# Side-chain replacements in a minibinder against ketosteroid isomerase

The target is ketosteroid isomerase from Burkholderiales.

Target sequence: MHSDDEAQIRALIETWMVATRAGDVEAVMGLMTDDVVFLMPGRPAMSRADSEAAARLRAGGAGPQVDGTSDIQEVQVAGEWAFARSQLSVTVTPPGGAAPPTVRSGPVLTVFRKERGRWLLARDANMLAVQAPPPT

Starting binder sequence: DDDDDDDGSDSLRFALAFAPARETFADFIRELERLAEEDEADAEDIEEIIRFARRLFNRFFREFASYARSQRDDD

All structures here are generated by computer, and all effects on binding are predicted from them rather than measured.

## Round 1: D to N at position 42

Q: Does D to N at position 42 push the binder's predicted affinity up or down?

A: Down. The binder's D42 forms a hydrogen bond with target W81 and a salt bridge with target R113. N42 still rests against W81 but makes neither bond, a loss that probably outweighs any relief from the like charge of target E80. The starting design remains the reference, meaning the best design so far.

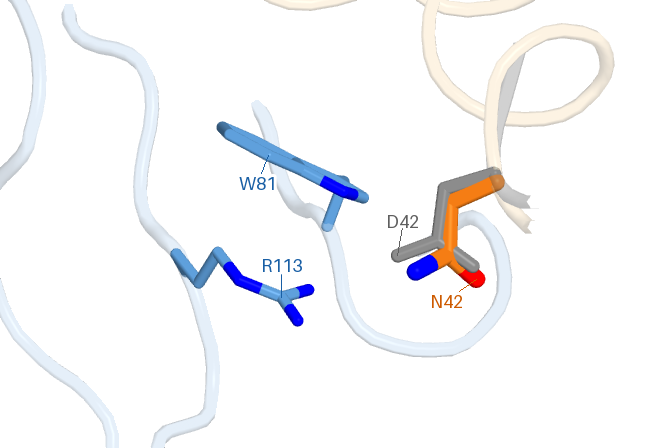
D to N at position 42, with the old side chain in gray, the new one in orange, and target W81 and R113 in blue. The close-ups each come from a single predicted structure, whose polar contacts are dashed; the discussion ignores those that don't recur across predictions.

## Round 2: F to Y at position 60

Q: Suppose F to Y at position 60 is present. Is the binder predicted to become a poorer one?

A: No, a better one. Both rings lie against target P107, and the added hydroxyl has no evident partner. Elsewhere, binder E48 gains a hydrogen bond to target Q76, but the contacts do not clearly explain the improvement. Y60 is carried forward in the new reference.

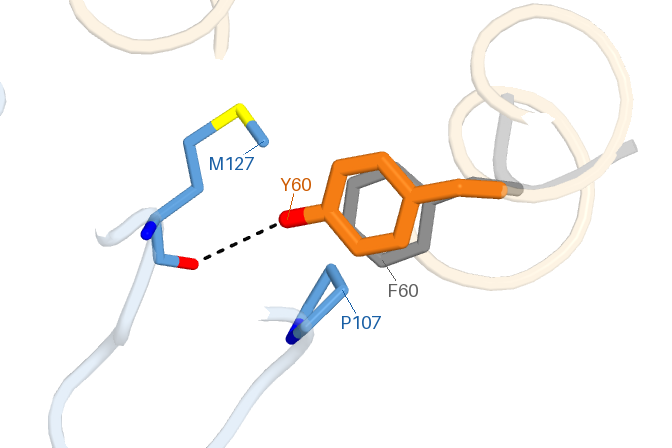
F to Y at position 60, with target P107 and M127.

## Round 3: A to Q at position 21

Q: Is the variant with A to Q at position 21 expected to bind less well than the reference?

A: No, about as well. Glutamine keeps alanine's contact with target M127, reaches target P41 and hydrogen-bonds to the backbone of target L128. Binder S11, L12 and A15 gain contacts, while E48, A53 and L56 in its second helix lose some. These shifts may offset one another, and A21 stays.

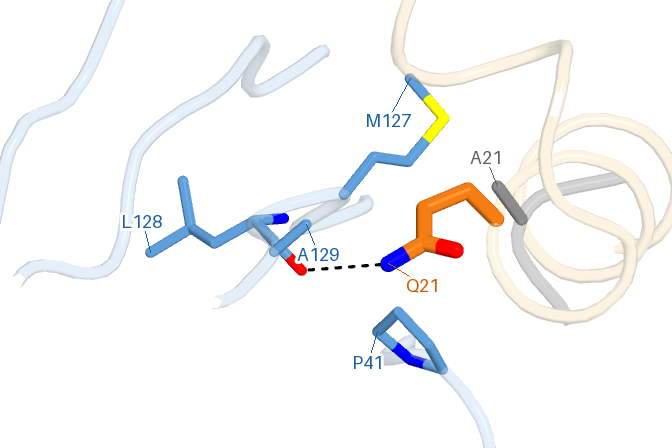
A to Q at position 21, with target P41, M127, L128 and A129.

## Round 4: A to L at position 15

Q: How would you characterise the effect of A to L at position 15?

A: Neutral: modelled binding is essentially unaltered. Neither side chain at this first-helix position holds a contact with the target. The bond from binder E48 to target Q76 disappears, which suggests that it matters little. The reference keeps A15.

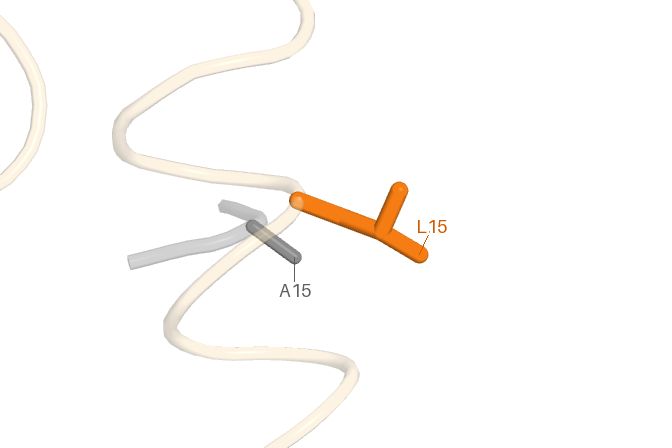
A to L at position 15, with no target residue near enough to draw.

## Round 5: F to H at position 28

Q: How does the variant with F to H at position 28 compare with the reference in predicted affinity?

A: It falls far short. F28, on the binder's first helix, nestles among target L39, F83, L109, V111, R123, D124 and A125, all on strands. The histidine variant cannot be placed reliably on the target. Its smaller, more polar ring presumably suits this largely hydrophobic patch poorly, and F28 stays.

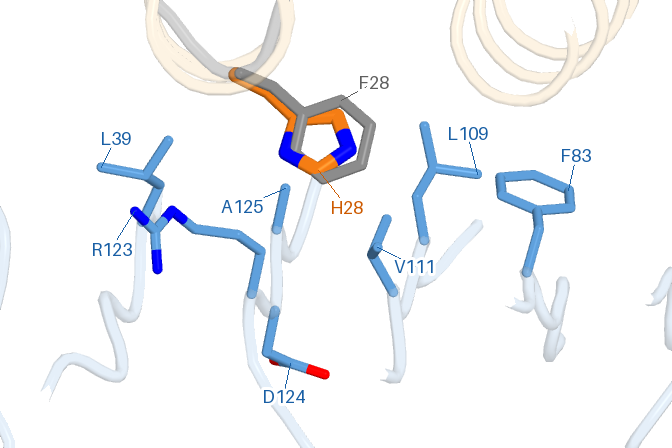
F to H at position 28, with target residues including L39, F83, L109 and V111.

## Round 6: L to F at position 56

Q: Where does L to F at position 56 belong: stronger binder, weaker binder, or no change?

A: Stronger binder, by prediction. On the binder's second helix, L56 touches target E74, F83 and R85. F56 keeps R85 and trades the others for target P107 and L109, nonpolar residues that a broad ring may cover well. The gain comes even though binder F28 loses touch with target F83 and binder E48 loses its bond to target Q76. F56 joins Y60 in the reference.

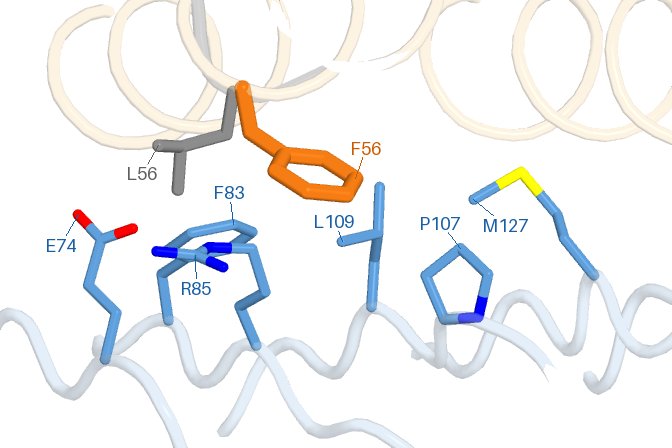
L to F at position 56, with target residues including E74, F83, R85, P107 and L109.

## Round 7: F to Y at position 28

Q: In your opinion, does F to Y at position 28 move computed affinity up or down?

A: Down, by a lot. Tyrosine retains the contacts with target L39, L109, V111 and A125, loses that with R123, and hydrogen-bonds to the backbone of L109. Fitting a hydroxyl into this site and stripping it of water may cost more than the new bond returns. F28 is retained.

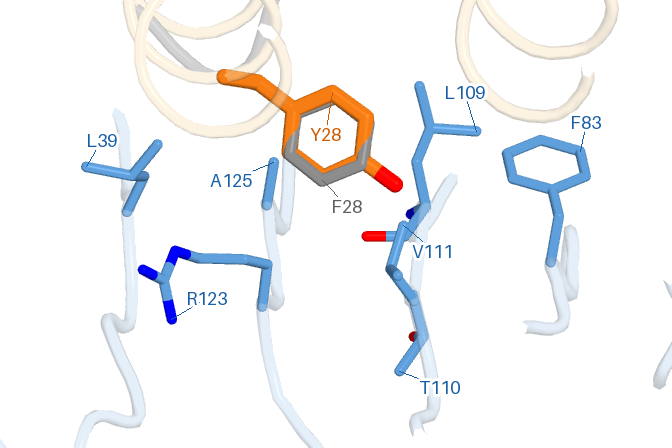
F to Y at position 28, with target residues including L39, L109, V111 and R123.

## Round 8: S to R at position 9

Q: Suppose the binder carries S to R at position 9. Would its predicted binding be poorer?

A: No, about as good as before. Neither serine nor arginine makes a lasting target contact from this early part of the first helix, so the added charge appears to have no partner. S9 stays.

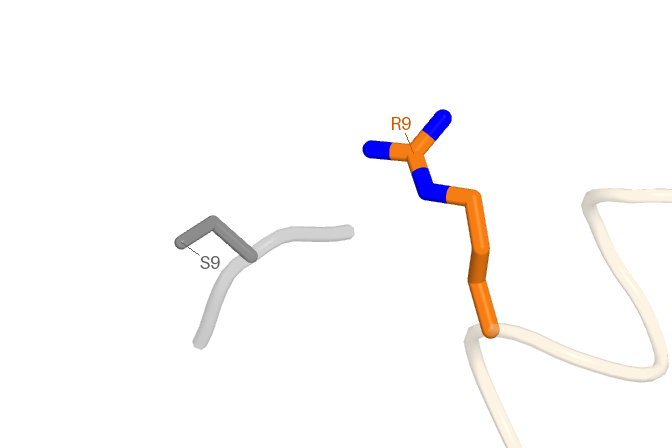
S to R at position 9, with the old binder laid onto the new pose and no target residue in drawing range.

## Round 9: E to R at position 48

Q: With E to R at position 48, does the modelled variant bind less well than the reference?

A: No, just about as well. Either side chain leans on target A78, a contact that seems indifferent to charge. Binder D42 also loses its salt bridge to target R113, hinting that this bridge alone does not explain round 1. The replacement is not kept.

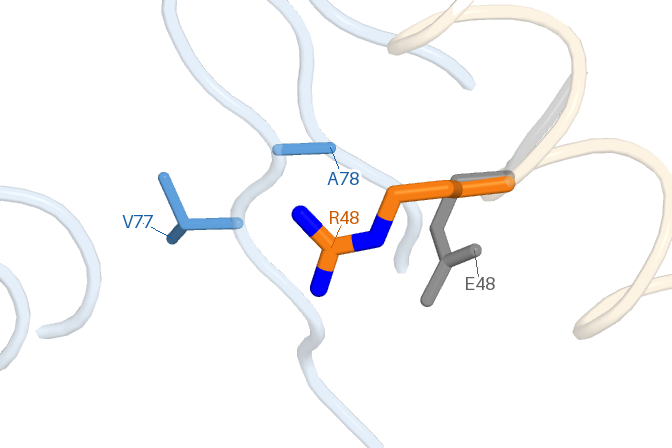
E to R at position 48, with target V77 and A78.

## Round 10: R to K at position 13

Q: What is the effect of R to K at position 13 on binding?

A: Neutral: predicted binding hardly moves. R13, in the binder's first helix, only grazes target A132, and lysine keeps the positive charge without any persistent contact. There is apparently little to lose here, and the reference is unchanged.

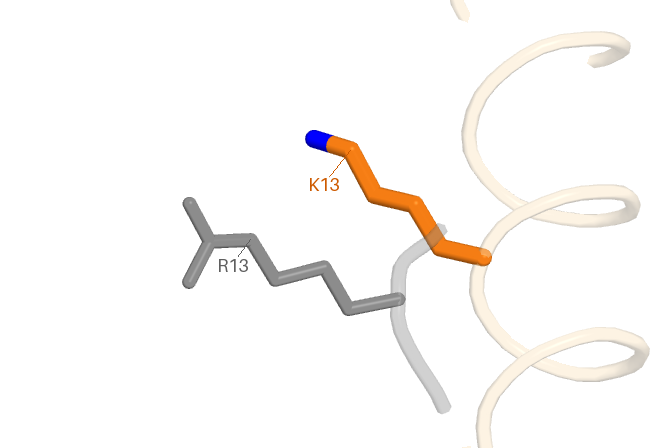
R to K at position 13, with the old binder superimposed on the new pose and no target residue close enough to show.

## Round 11: E to R at position 31

Q: How does E to R at position 31 leave the binder's expected affinity, relative to the reference?

A: Far lower. E31, on the binder's first helix, sits against target V37 and R123 and forms a salt bridge with the latter. The arginine variant yields no trustworthy bound arrangement. A likely reason is that reversing the charge turns attraction to R123 into repulsion. E31 stays.

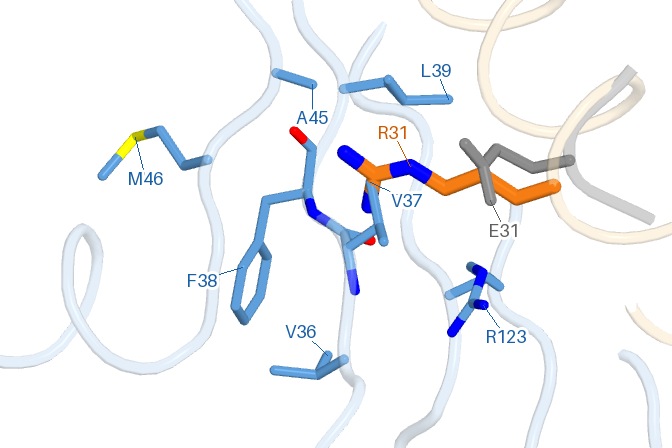
E to R at position 31, with the variant laid onto the earlier design's pose beside target residues including V37, L39 and R123.

## Round 12: F to W at position 28

Q: Which bin fits F to W at position 28: stronger binder, weaker binder, or no change?

A: Weaker binder, by a large predicted margin. Phenylalanine fits among target L39, L109, V111, R123 and A125, whereas the tryptophan variant has no dependable placement. The double ring is probably too bulky. Together with histidine and tyrosine, it suggests a site selective for both size and polarity, and F28 remains.

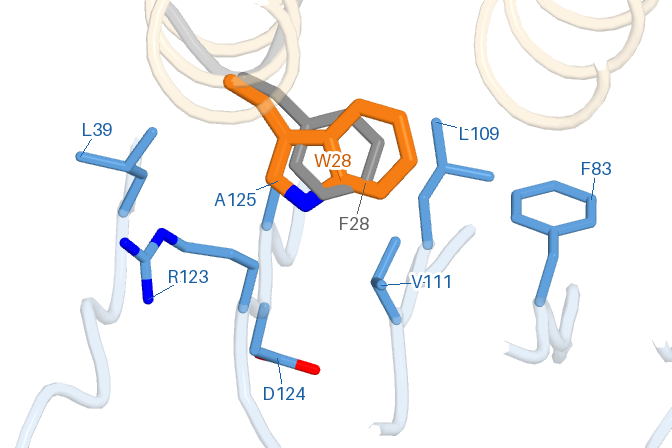
F to W at position 28, with target residues including L39, L109, V111 and A125.

## Round 13: A to F at position 21

Q: Would you say A to F at position 21 pushes predicted affinity up or down?

A: Neither direction, it seems. The ring adds target P41 to the contact that alanine already makes with target M127. Touching these loop residues may bury too little surface to matter. The reference keeps A21.

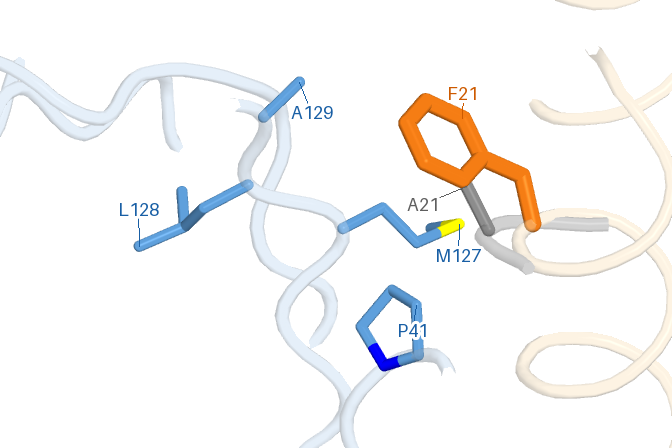
A to F at position 21, with target P41, M127, L128 and A129.

## Round 14: A to M at position 21

Q: Suppose A to M at position 21 is made instead. Is a poorer binder expected?

A: No, one about as good as before. Methionine keeps the contact with target M127 and extends to target A129. Polar, aromatic and flexible nonpolar side chains all perform like alanine here, so the position looks permissive. A21 stays.

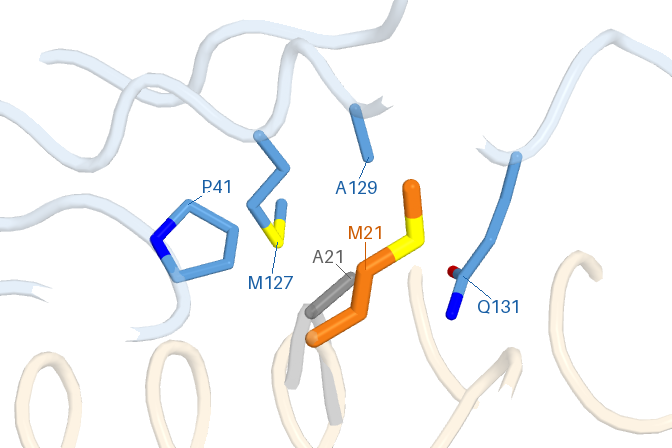
A to M at position 21, with target P41, M127, A129 and Q131.

## Round 15: D to G at position 2

Q: Is the variant with D to G at position 2 predicted to bind less well than the reference?

A: No, roughly as well. This position lies in the binder's acidic N-terminal loop, and neither residue settles against the target, which probably explains why removing the side chain has little effect. The replacement is set aside.

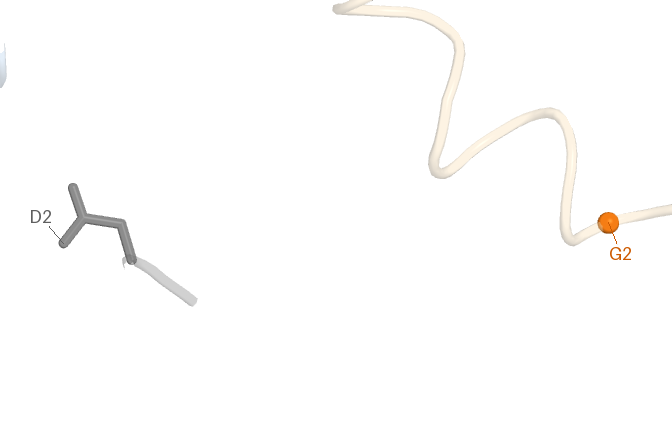
D to G at position 2, with the old binder laid onto the new pose and no target residue near enough to draw.

## Round 16: D to S at position 45

Q: How would you describe the effect of D to S at position 45?

A: Neutral: computed binding is much the same. D45, on the binder's second helix, touches target A78. Serine keeps that contact, hydrogen-bonds to the A78 backbone and also meets target W81. The negative charge seems dispensable when a small polar residue takes its place. The reference retains D45.

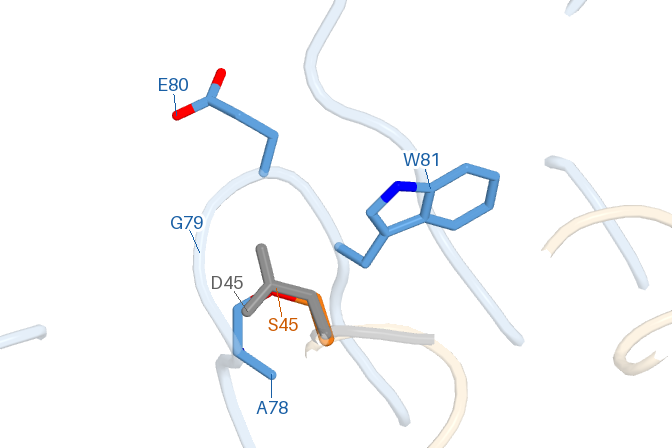
D to S at position 45, with target A78, G79, E80 and W81.

## Round 17: R to F at position 34

Q: How does the variant with R to F at position 34 compare in modelled affinity?

A: It matches the reference closely. R34, on the binder's first helix, puts a positive charge near target R123. Phenylalanine removes that charge but finds no stable contact, and binder D39 and D42 both lose their salt bridges to target R113. These effects may cancel, or each may be small. R34 stays.

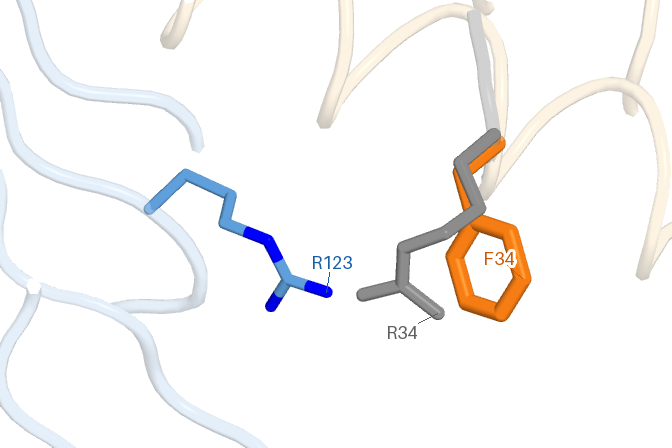
R to F at position 34, with target R123.

## Round 18: D to I at position 45

Q: How should D to I at position 45 be sorted: stronger binder, weaker binder, or no change?

A: A much weaker binder, as predicted here. Isoleucine keeps aspartate's contact with target A78 and adds target W81, so the contacts alone do not explain the drop. The tolerated serine touches the same residues but also makes a hydrogen bond. Perhaps a branched, nonpolar side chain crowds the target backbone or shields it from water. D45 is retained.

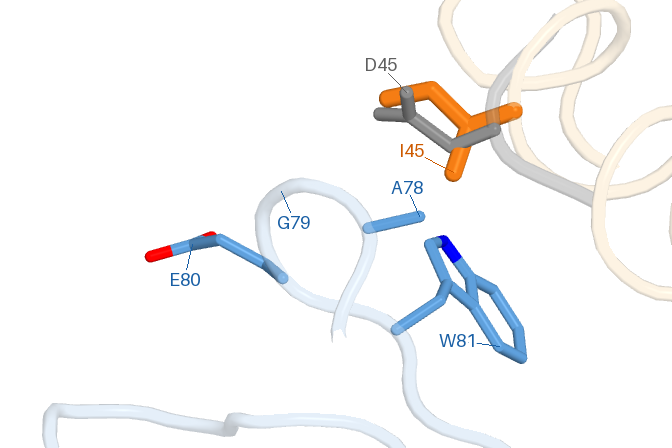
D to I at position 45, with target A78, G79, E80 and W81.

## Round 19: T to V at position 24

Q: Does T to V at position 24 send expected affinity up or down?

A: Neither, apparently. T24, on the binder's first helix, contacts target L39, M40 and M127. Valine keeps the first two and exchanges M127 for target P41 and A125. The two side chains are similar in shape, which suggests that the hydroxyl is not essential. T24 stays.

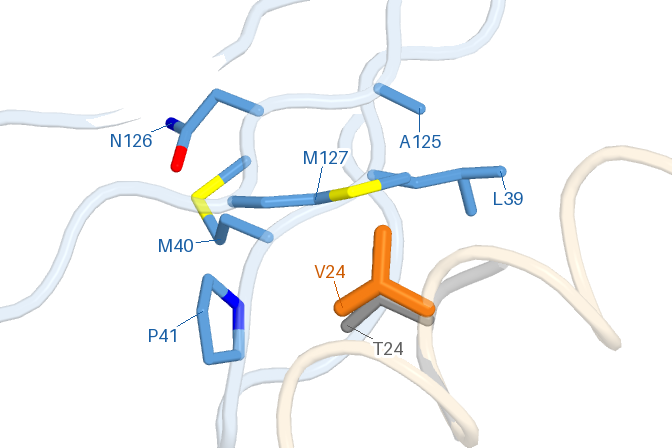
T to V at position 24, with target residues including L39, M40, P41, A125 and M127.

## The resulting design

The best design overall carries F to Y at position 60 and L to F at position 56, and it is predicted to bind far better than the starting design.

Final binder sequence: DDDDDDDGSDSLRFALAFAPARETFADFIRELERLAEEDEADAEDIEEIIRFARRFFNRYFREFASYARSQRDDD

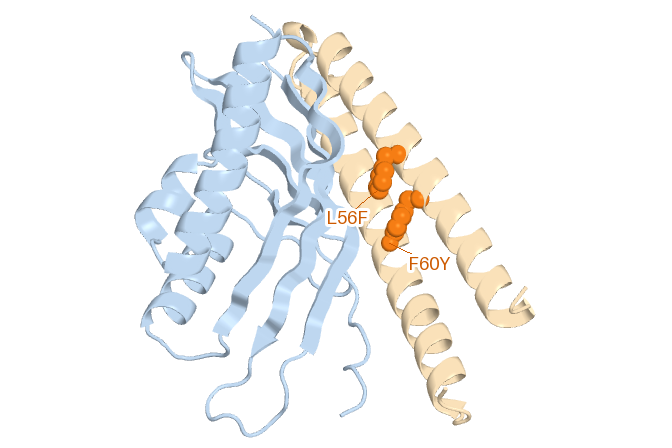
The final complex, with the target in pale blue, the binder in pale orange, and the replaced side chains F56 and Y60 as orange spheres.

## What this target wants from a binder

The predictions favor two binder helices that lay nonpolar side chains across the target's strands, with acidic residues facing its arginines. On the first helix, position 28 does best as phenylalanine, among target L39, L109, V111 and A125, and position 31 as glutamate, paired with target R123. On the second, the favored residues are aspartate at 42, by target W81 and R113, phenylalanine at 56, by target R85, P107 and L109, and tyrosine at 60, also on P107.

Binder position 45 accepts the small polar residues aspartate and serine, and position 24 accepts threonine or valine. The replacements tried at 21, 34 and 48 change predicted binding little, as do those at 2, 9, 13 and 15, which have little or no contact with the target.

The predictions weigh most heavily against histidine, tyrosine or tryptophan at binder position 28, arginine at 31 and isoleucine at 45, and also against asparagine at 42. An added contact or hydrogen bond is not enough to recommend a replacement: size, polarity and charge appear to need to suit the site as well.